# Minibinder variants against GDP-mannose pyrophosphatase

The target is GDP-mannose pyrophosphatase from Betaproteobacteria.

Target sequence: MSTATSGASRGCSPPKGLPVADEGKSADFSETSIDSEPVFDGVLLHVRRDTVLLPGGRRATREYIRHPGAAMIIAMPDPGTIVLERQFRFPLARHFIELPAGKIDPGEDALATARRELREECGYAARHWRHLATLHPCISYSDERIELYLAEGLTHVGDALDEDEFLEVMTVPLAQALDWVRDGTITEAKAVTGLLWAEKIRKGEW

Starting binder: MRPEAERVLRKARRFARHFVDRNAGRLGRMSPAERDRSFVKALREKLEELKTGLSGEEIEEVVAKALELFRALTQ

This is the structural model for those sequences.
């Protein structure tokens, strides 16, 4: 009688509606979780190990990290300018230049998260918001998703007291940010993705 | 709540998120009550540093609301 009562034991599934090749020609490599246990369940990291049934009936283990999701914001004060942040990231022990982003709070939807993060990290409100994409940065070992938003019509509403304590906010020409992607100054993957997306939008291509 | 207190509350909630991120290992070894006390102590010290000008009643409201978020993040 050791049945898991949690609905979270099923592991990671592909998103509904994911485009695939002609289904009549595609093999199904799905794995079915048959047991799931916490390996490390801290305040920040929630690591699980599942026993899965492979195609063909053999068993394997899969270790992965549950994540609450996050929102990231392409915030453009005008069509050629973008808001960036600089902060220290302990695992790599260096500073990174990133787009504004933050984890989704319990019970909060992603757009609300995006609005909150832009205001609290950068001191901006925006009049126009558009969802651009859902990104999956770590699919081999996490269900982390990043909801990417475009924010325009910015007004400065922030308190200077927030801006200096945990990160540096900067507003730069989009061309400068793209030069930093090109020369390796910006290497954080979701920032690279967002900046390239912003250039496509600026050019009228997306 | 007064606009100044609302602004301080936003800072306190931001502080809560960062506190959880920076202290995850330590918090994981604590009971929920110990986590709450650790957070509240740190938040009150931070509010003193900010020299907010809020009344004692306003400070208590800010602390209570930020603690609500902290509890949600650490469950």
């Amino acid at each position: 009688m050791s049945t898991a009562t949690s609905g979270a034991s099923r592991g990671c599934s592909p998103p509904k509606g994911l485009p695939v090749a002609d289904e009549g020609k595609s093999a199904d490599f799905s794995e079915t979780s048959i047991d799931s246990e916490p390996v490390f369940d801290g305040v920040l990291l929630h690591v699980r190990r599942d026993t899965v049934l492979l195609p063909g009936g053999r068993r394997a283990t899969r270790e992965y990290i549950r994540h609450p999701g996050a929102a990231m914001i392409i915030a453009m004060p005008d069509p050629g300018t973008i808001v960036l942040e600089r902060q220290f990231r302990f695992p790599l022990a260096r500073h990174f230049i990133e787009l504004p982003a933050g984890k989704i709070d319990p019970g909060e939807d992603a757009l609300a998260t995006a609005r909150r993060e832009l205001r609290e990290e950068c001191g901006y409100a925006a009049r126009h918001w558009r969802h651009l994409a859902t990104l999956h940065p770590c699919i081999s070992y996490s269900d982390e998703r990043i909801e990417l938003y475009l924010a325009e019509g910015l007004t400065h509403v922030g308190d200077a007291l927030d801006e200096d304590e945990f990160l540096e906010v900067m507003t730069v020409p989009l061309a400068q940010a793209l030069d930093w992607v090109r020369d390796g100054t910006i290497t954080e993957a979701k920032a690279v993705t967002g900046l390239l997306w912003a250039e496509k939008i600026r050019k009228g291509e997306w | 709540m007064r606009p100044e207190a609302e602004r301080v509350l936003r800072k306190a909630r931001r502080f809560a998120r960062h506190f959880v991120d920076r202290n995850a290992g330590r918090l994981g070894r604590m009971s929920p009550a110990e986590r709450d006390r650790s957070f509240v102590k740190a938040l009150r010290e931070k509010l003193e540093e900010l020299k907010t000008g809020l009344s004692g009643e306003e400070i208590e409201e800010v602390v209570a609301k930020a603690l609500e978020l902290f509890r949600a993040l650490t469950q």

All structures and binding outcomes here are computed, not measured.

## 1. L73→K

With L73→K, the binder is predicted to bind more tightly. On helix 3, leucine only grazes the target's V43, D105 and P106. Lysine rests against P106 and forms a salt bridge with D105, so a positive charge probably suits this loop. Binder K46 also pairs with target D162. This design becomes the parent sequence.

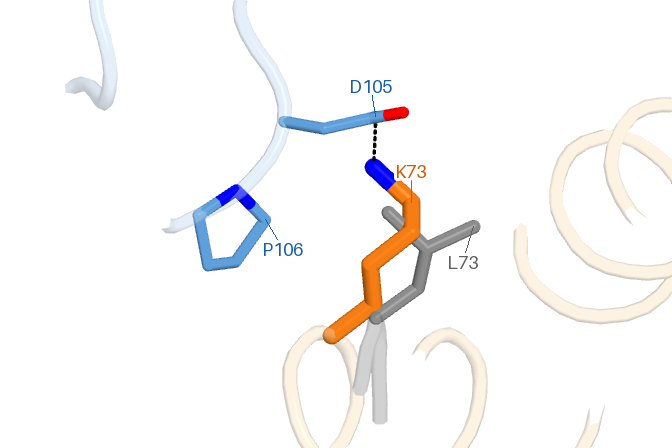
L73→K, with the old side chain gray, the new one orange, and target D105 and P106 blue. Dashes in these pictures mark polar contacts in a single prediction; a bond that most other predictions lack is treated as absent in the text.

## 2. R14→P, R22→E, L27→R

The binder bearing R14→P, R22→E and L27→R is predicted to fall far below the parent sequence. Beforehand, R14 engages target E120, L161 and E165, R22 skims D164 and E165, and L27 meets V43. The variant cannot be placed reliably. Proline may disrupt helix 1, but the substitutions are not separated.

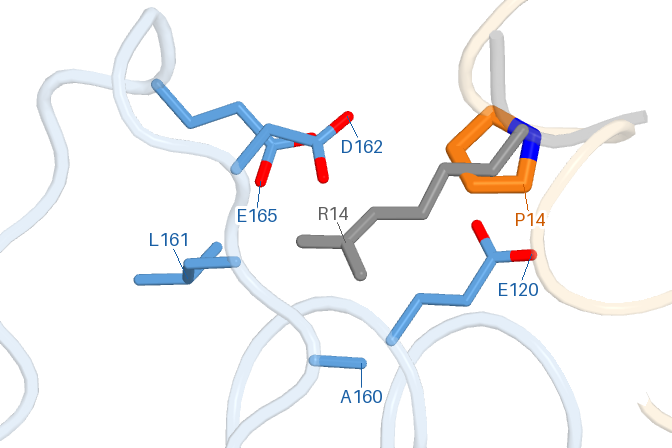
R14→P laid onto the earlier pose, with target E120, L161 and E165.

## 3. R14→K

Against the target, the R14→K form is modelled to perform better than the parent sequence. Lysine keeps the salt bridge to target E165 and the hydrogen bond to the E120 backbone, but leaves L161. Binder A24 gains contact with target V43, while binder K46 loses its salt bridge. The slimmer cation may fit this acidic site better. K14 is carried forward.

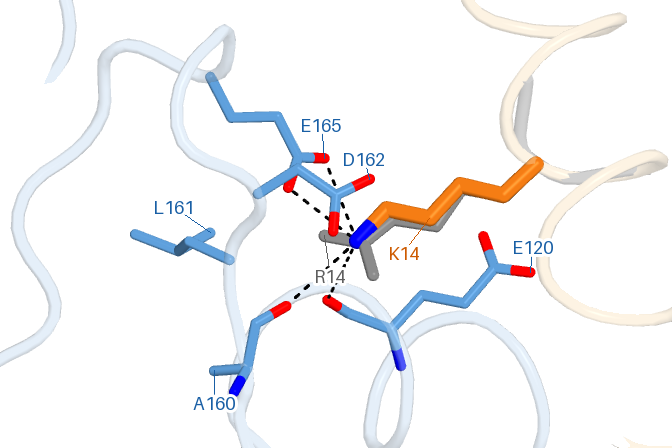
R14→K beside target E120, L161 and E165.

## 4. R10→Y

For R10→Y, predicted binding is lower. On helix 1, arginine sits near the like charge of target R119. Tyrosine lies against R119 and E120 and hydrogen-bonds to the E120 backbone. These contacts look favorable and do not explain the decline, although binder K73 does lose its packing against target P106. R10 stays.

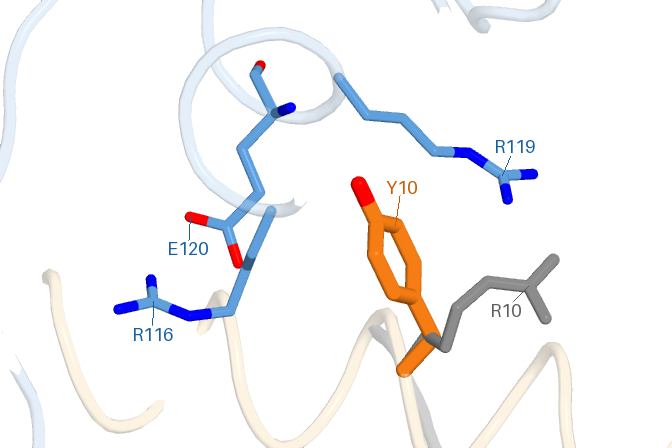
R10→Y beside target R116, R119 and E120.

## 5. R7→E, R22→N, G28→T

With R7→E, R22→N and G28→T, the binder is expected to bind more tightly. Along helix 1, E7 forms a salt bridge with target R119 where arginine has no stable partner, and N22 gives up a hydrogen bond to the target's D164 backbone. Where glycine only brushes the target, T28 meets G42 and hydrogen-bonds to the V43 backbone. Any of these could contribute, and all three are kept.

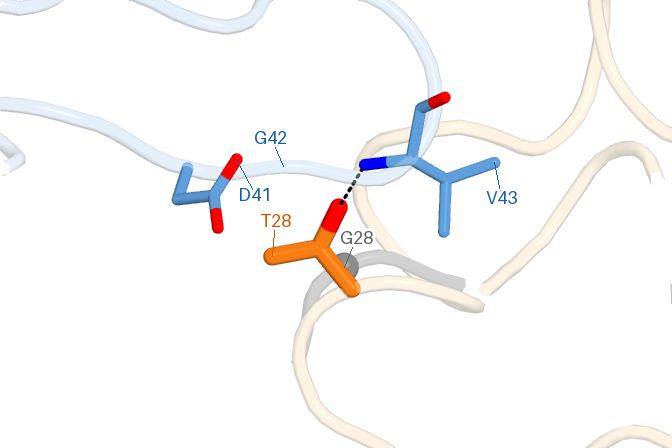
G28→T beside target D41, G42 and V43.

## 6. T28→R

The binder bearing T28→R underperforms the parent sequence by a large predicted margin. Arginine only skims target D41 and G42, losing threonine's packing and backbone hydrogen bond. Binder T74 also leaves target V43. A short polar side chain seems better matched to this loop, and T28 stays.

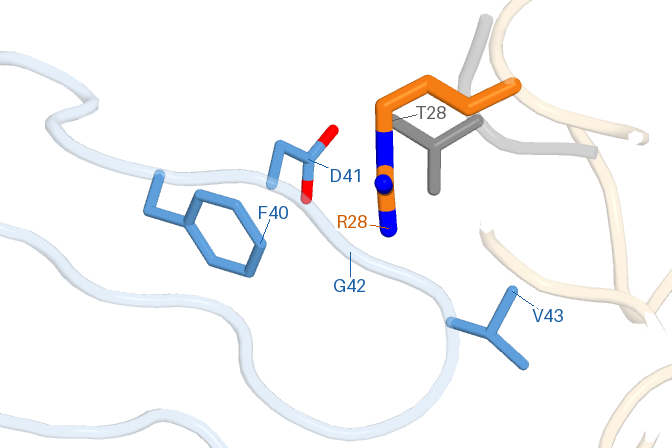
T28→R beside target F40, D41, G42 and V43.

## 7. L27→F

Against the target, the L27→F form is predicted to perform far worse than the parent sequence. Leucine sits against target V43, whereas phenylalanine hardly touches it. Both are hydrophobic, which suggests that shape matters here. L27 stays.

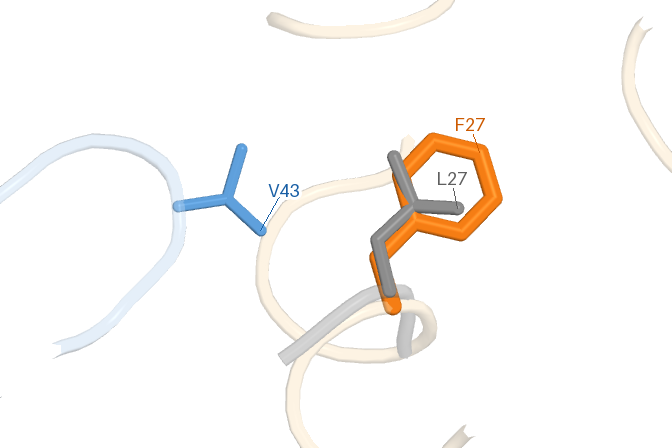
L27→F beside target V43.

## 8. K73→Y

For K73→Y, computed binding is lower. Tyrosine still contacts target P106, but a hydrogen bond replaces the salt bridge to D105. Binder T28 also loses its hold on target G42 and V43. Lysine now ranks above both leucine and tyrosine, supporting a role for its charge, and is retained.

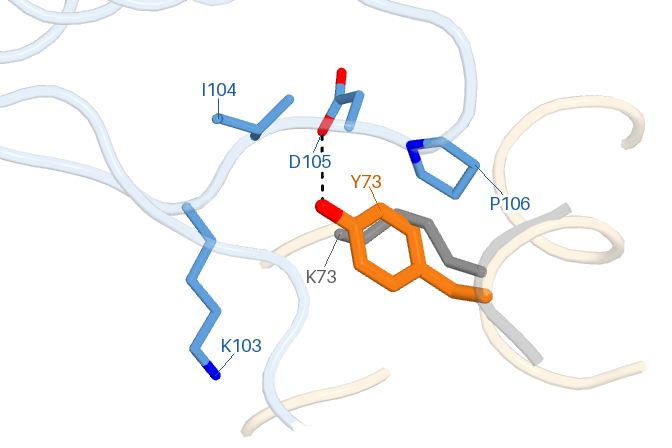
K73→Y beside target K103, D105 and P106.

## 9. E7→Y, V20→Y

With E7→Y and V20→Y, the binder is predicted to bind far less tightly. In the parent sequence, E7 pairs with target R119 and V20 lightly touches target V43. The variant has no dependable placement, so lost charge and added bulk on helix 1 are only possible explanations. Neither substitution is kept.

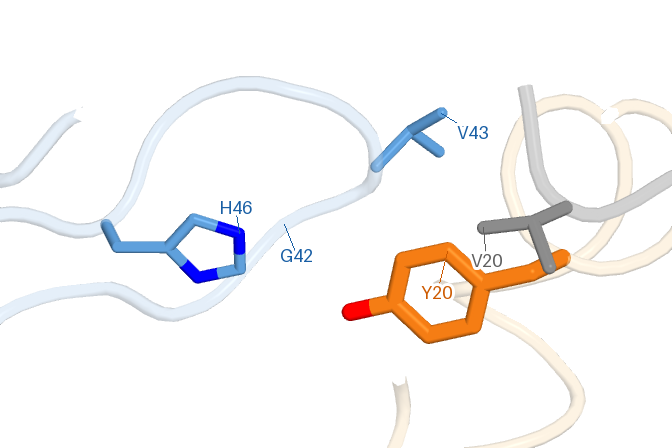
V20→Y with target G42, V43 and H46.

## 10. L69→K

The binder bearing L69→K is predicted to trail the parent sequence by a wide margin. Leucine on helix 3 lies against target D105. Lysine might seem a natural partner for that aspartate, yet no reliable complex emerges. Leucine's nonpolar packing may matter more than a possible charge pair, and L69 stays.

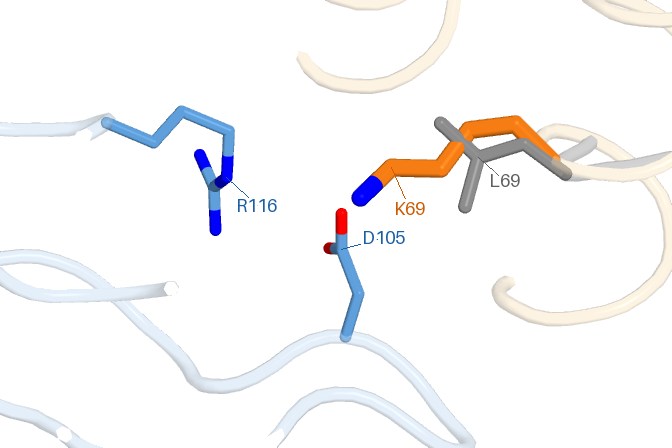
L69→K laid onto the earlier pose, with target D105 and R116.

## 11. T74→Y

Against the target, the T74→Y form is computed to perform far worse than the parent sequence. Threonine on helix 3 nestles against target V43, which tyrosine scarcely contacts. Binder D21 loses its salt bridge to target K103, and binder K14 and T28 also lose contacts. The large ring may shift the whole interface. T74 stays.

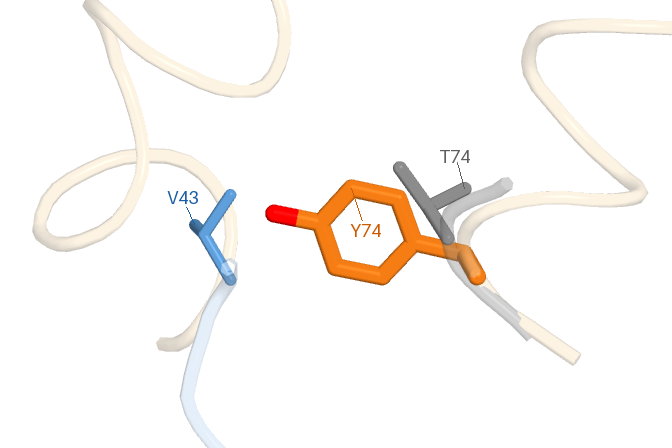
T74→Y beside target V43.

## 12. R26→E, D36→A

For R26→E with D36→A, predicted binding is higher. Neither position, on helices 1 and 2 respectively, touches the target consistently before or after, so contacts do not explain the gain. An effect on the binder's own fold is possible. Both substitutions enter the parent sequence.

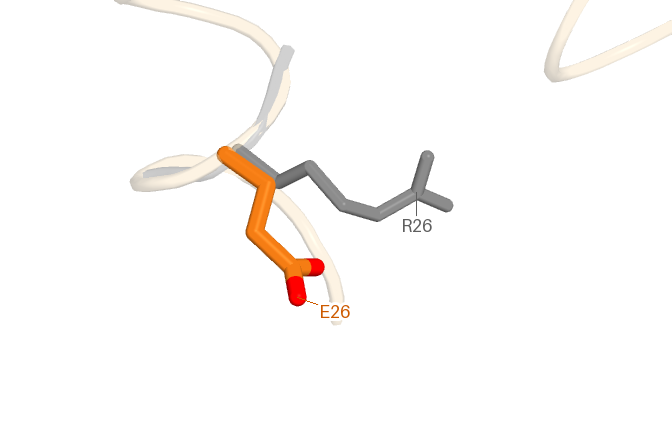
R26→E, with no target residue near enough to draw.

## 13. L27→F, L69→E

With L27→F and L69→E, the binder is expected to bind far less tightly. The leucines contact target V43 and D105 respectively, and the variant cannot be positioned with confidence. L27→F is unfavorable alone in design 7, while glutamate may add repulsion from D105. Both leucines stay.

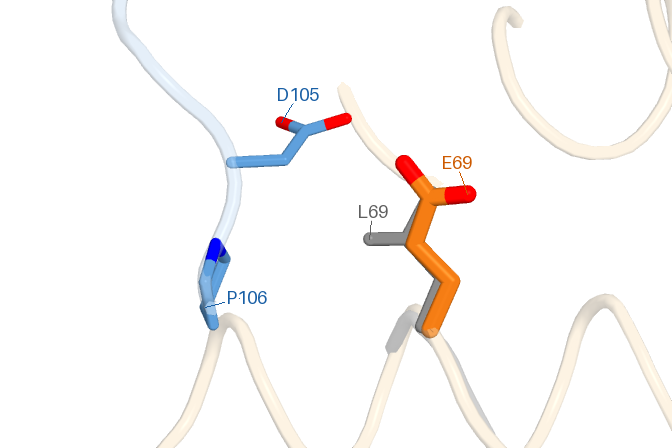
L69→E laid onto the earlier pose, with target D105 and P106.

## 14. L27→I, T28→A

The binder bearing L27→I and T28→A is predicted to underperform the parent sequence. Isoleucine preserves contact with target V43, but alanine loses the G42 packing and the V43 backbone hydrogen bond. Binder T74 also slips off V43. Losing the hydroxyl at 28 is a plausible cause, though not isolated. Neither substitution is kept.

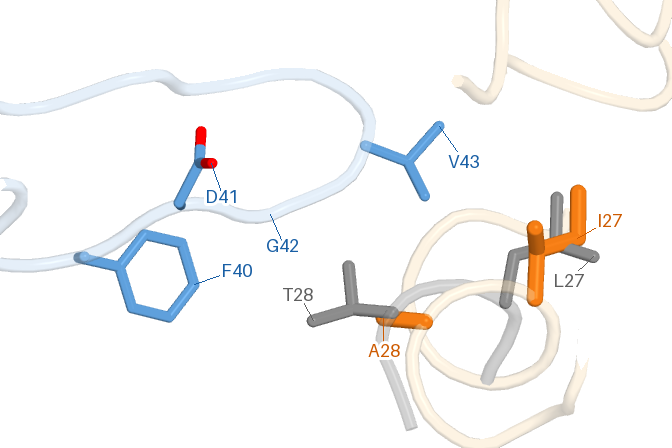
T28→A and L27→I beside target D41, G42 and V43.

## 15. A72→F

Against the target, the A72→F form is modelled to perform worse than the parent sequence. Either side chain on helix 3 meets target P106, so the contacts offer no clear explanation. The ring finds no new partner, and A72 stays.

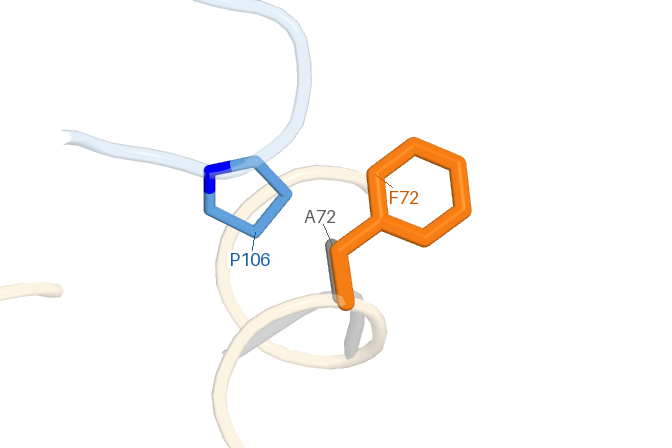
A72→F beside target P106.

## 16. R17→Q, H18→Y

For R17→Q with H18→Y, predicted binding is far lower. On helix 1, R17 forms salt bridges with target D105 and E120 despite nearby R116, whereas glutamine only grazes D105. Y18 reaches target D164 where histidine has no lasting contact, but binder D21 loses target K103. The missing salt bridges probably matter, although the substitutions are not separated. Neither is kept.

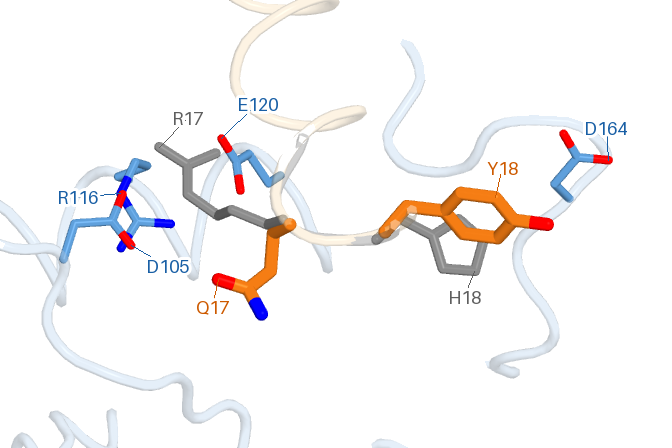
R17→Q and H18→Y beside target D105, R116, E120 and D164.

## What the predictions favor

Design 12 is the best overall and is predicted to bind far better than the start. It carries R7→E, R14→K, R22→N, R26→E, G28→T, D36→A and L73→K.

Final sequence: MRPEAEEVLRKARKFARHFVDNNAGELTRMSPAERARSFVKALREKLEELKTGLSGEEIEEVVAKALELFRAKTQ

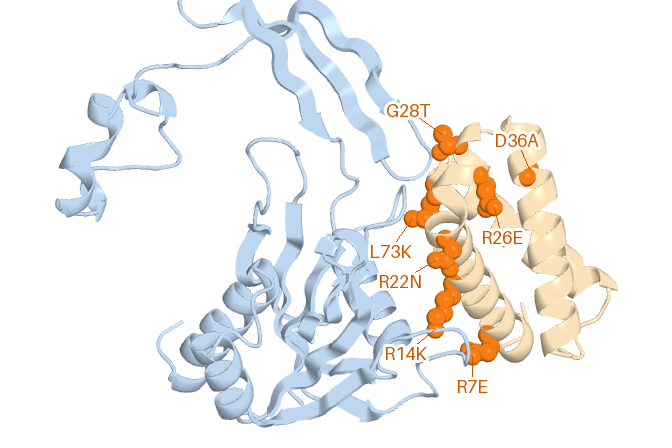
The final complex, with the target pale blue, the binder pale orange, and side chains that differ from the start as orange spheres.

The predictions favor complementary charges on helices 1 and 3. In the final model, binder K14 pairs with target E165 and hydrogen-bonds to the A160 backbone. Binder R17 pairs with target D105 and E120, binder D21 with target K103, and binder K73 with target D105. Lysine is preferred to arginine at 14, and arginine to tyrosine at 10.

Around these charges, the target's loops appear to want modest side chains: leucine at binder position 27 and threonine at 74 against V43, threonine at 28 for the G42–V43 backbone, leucine at 69 against D105, and alanine at 72 against P106. The predictions argue against aromatic rings at 27 and 72–74, arginine at 28, and charge at 69. Less certainly, since other substitutions accompany them, they also disfavor proline at 14 and a neutral residue at 17.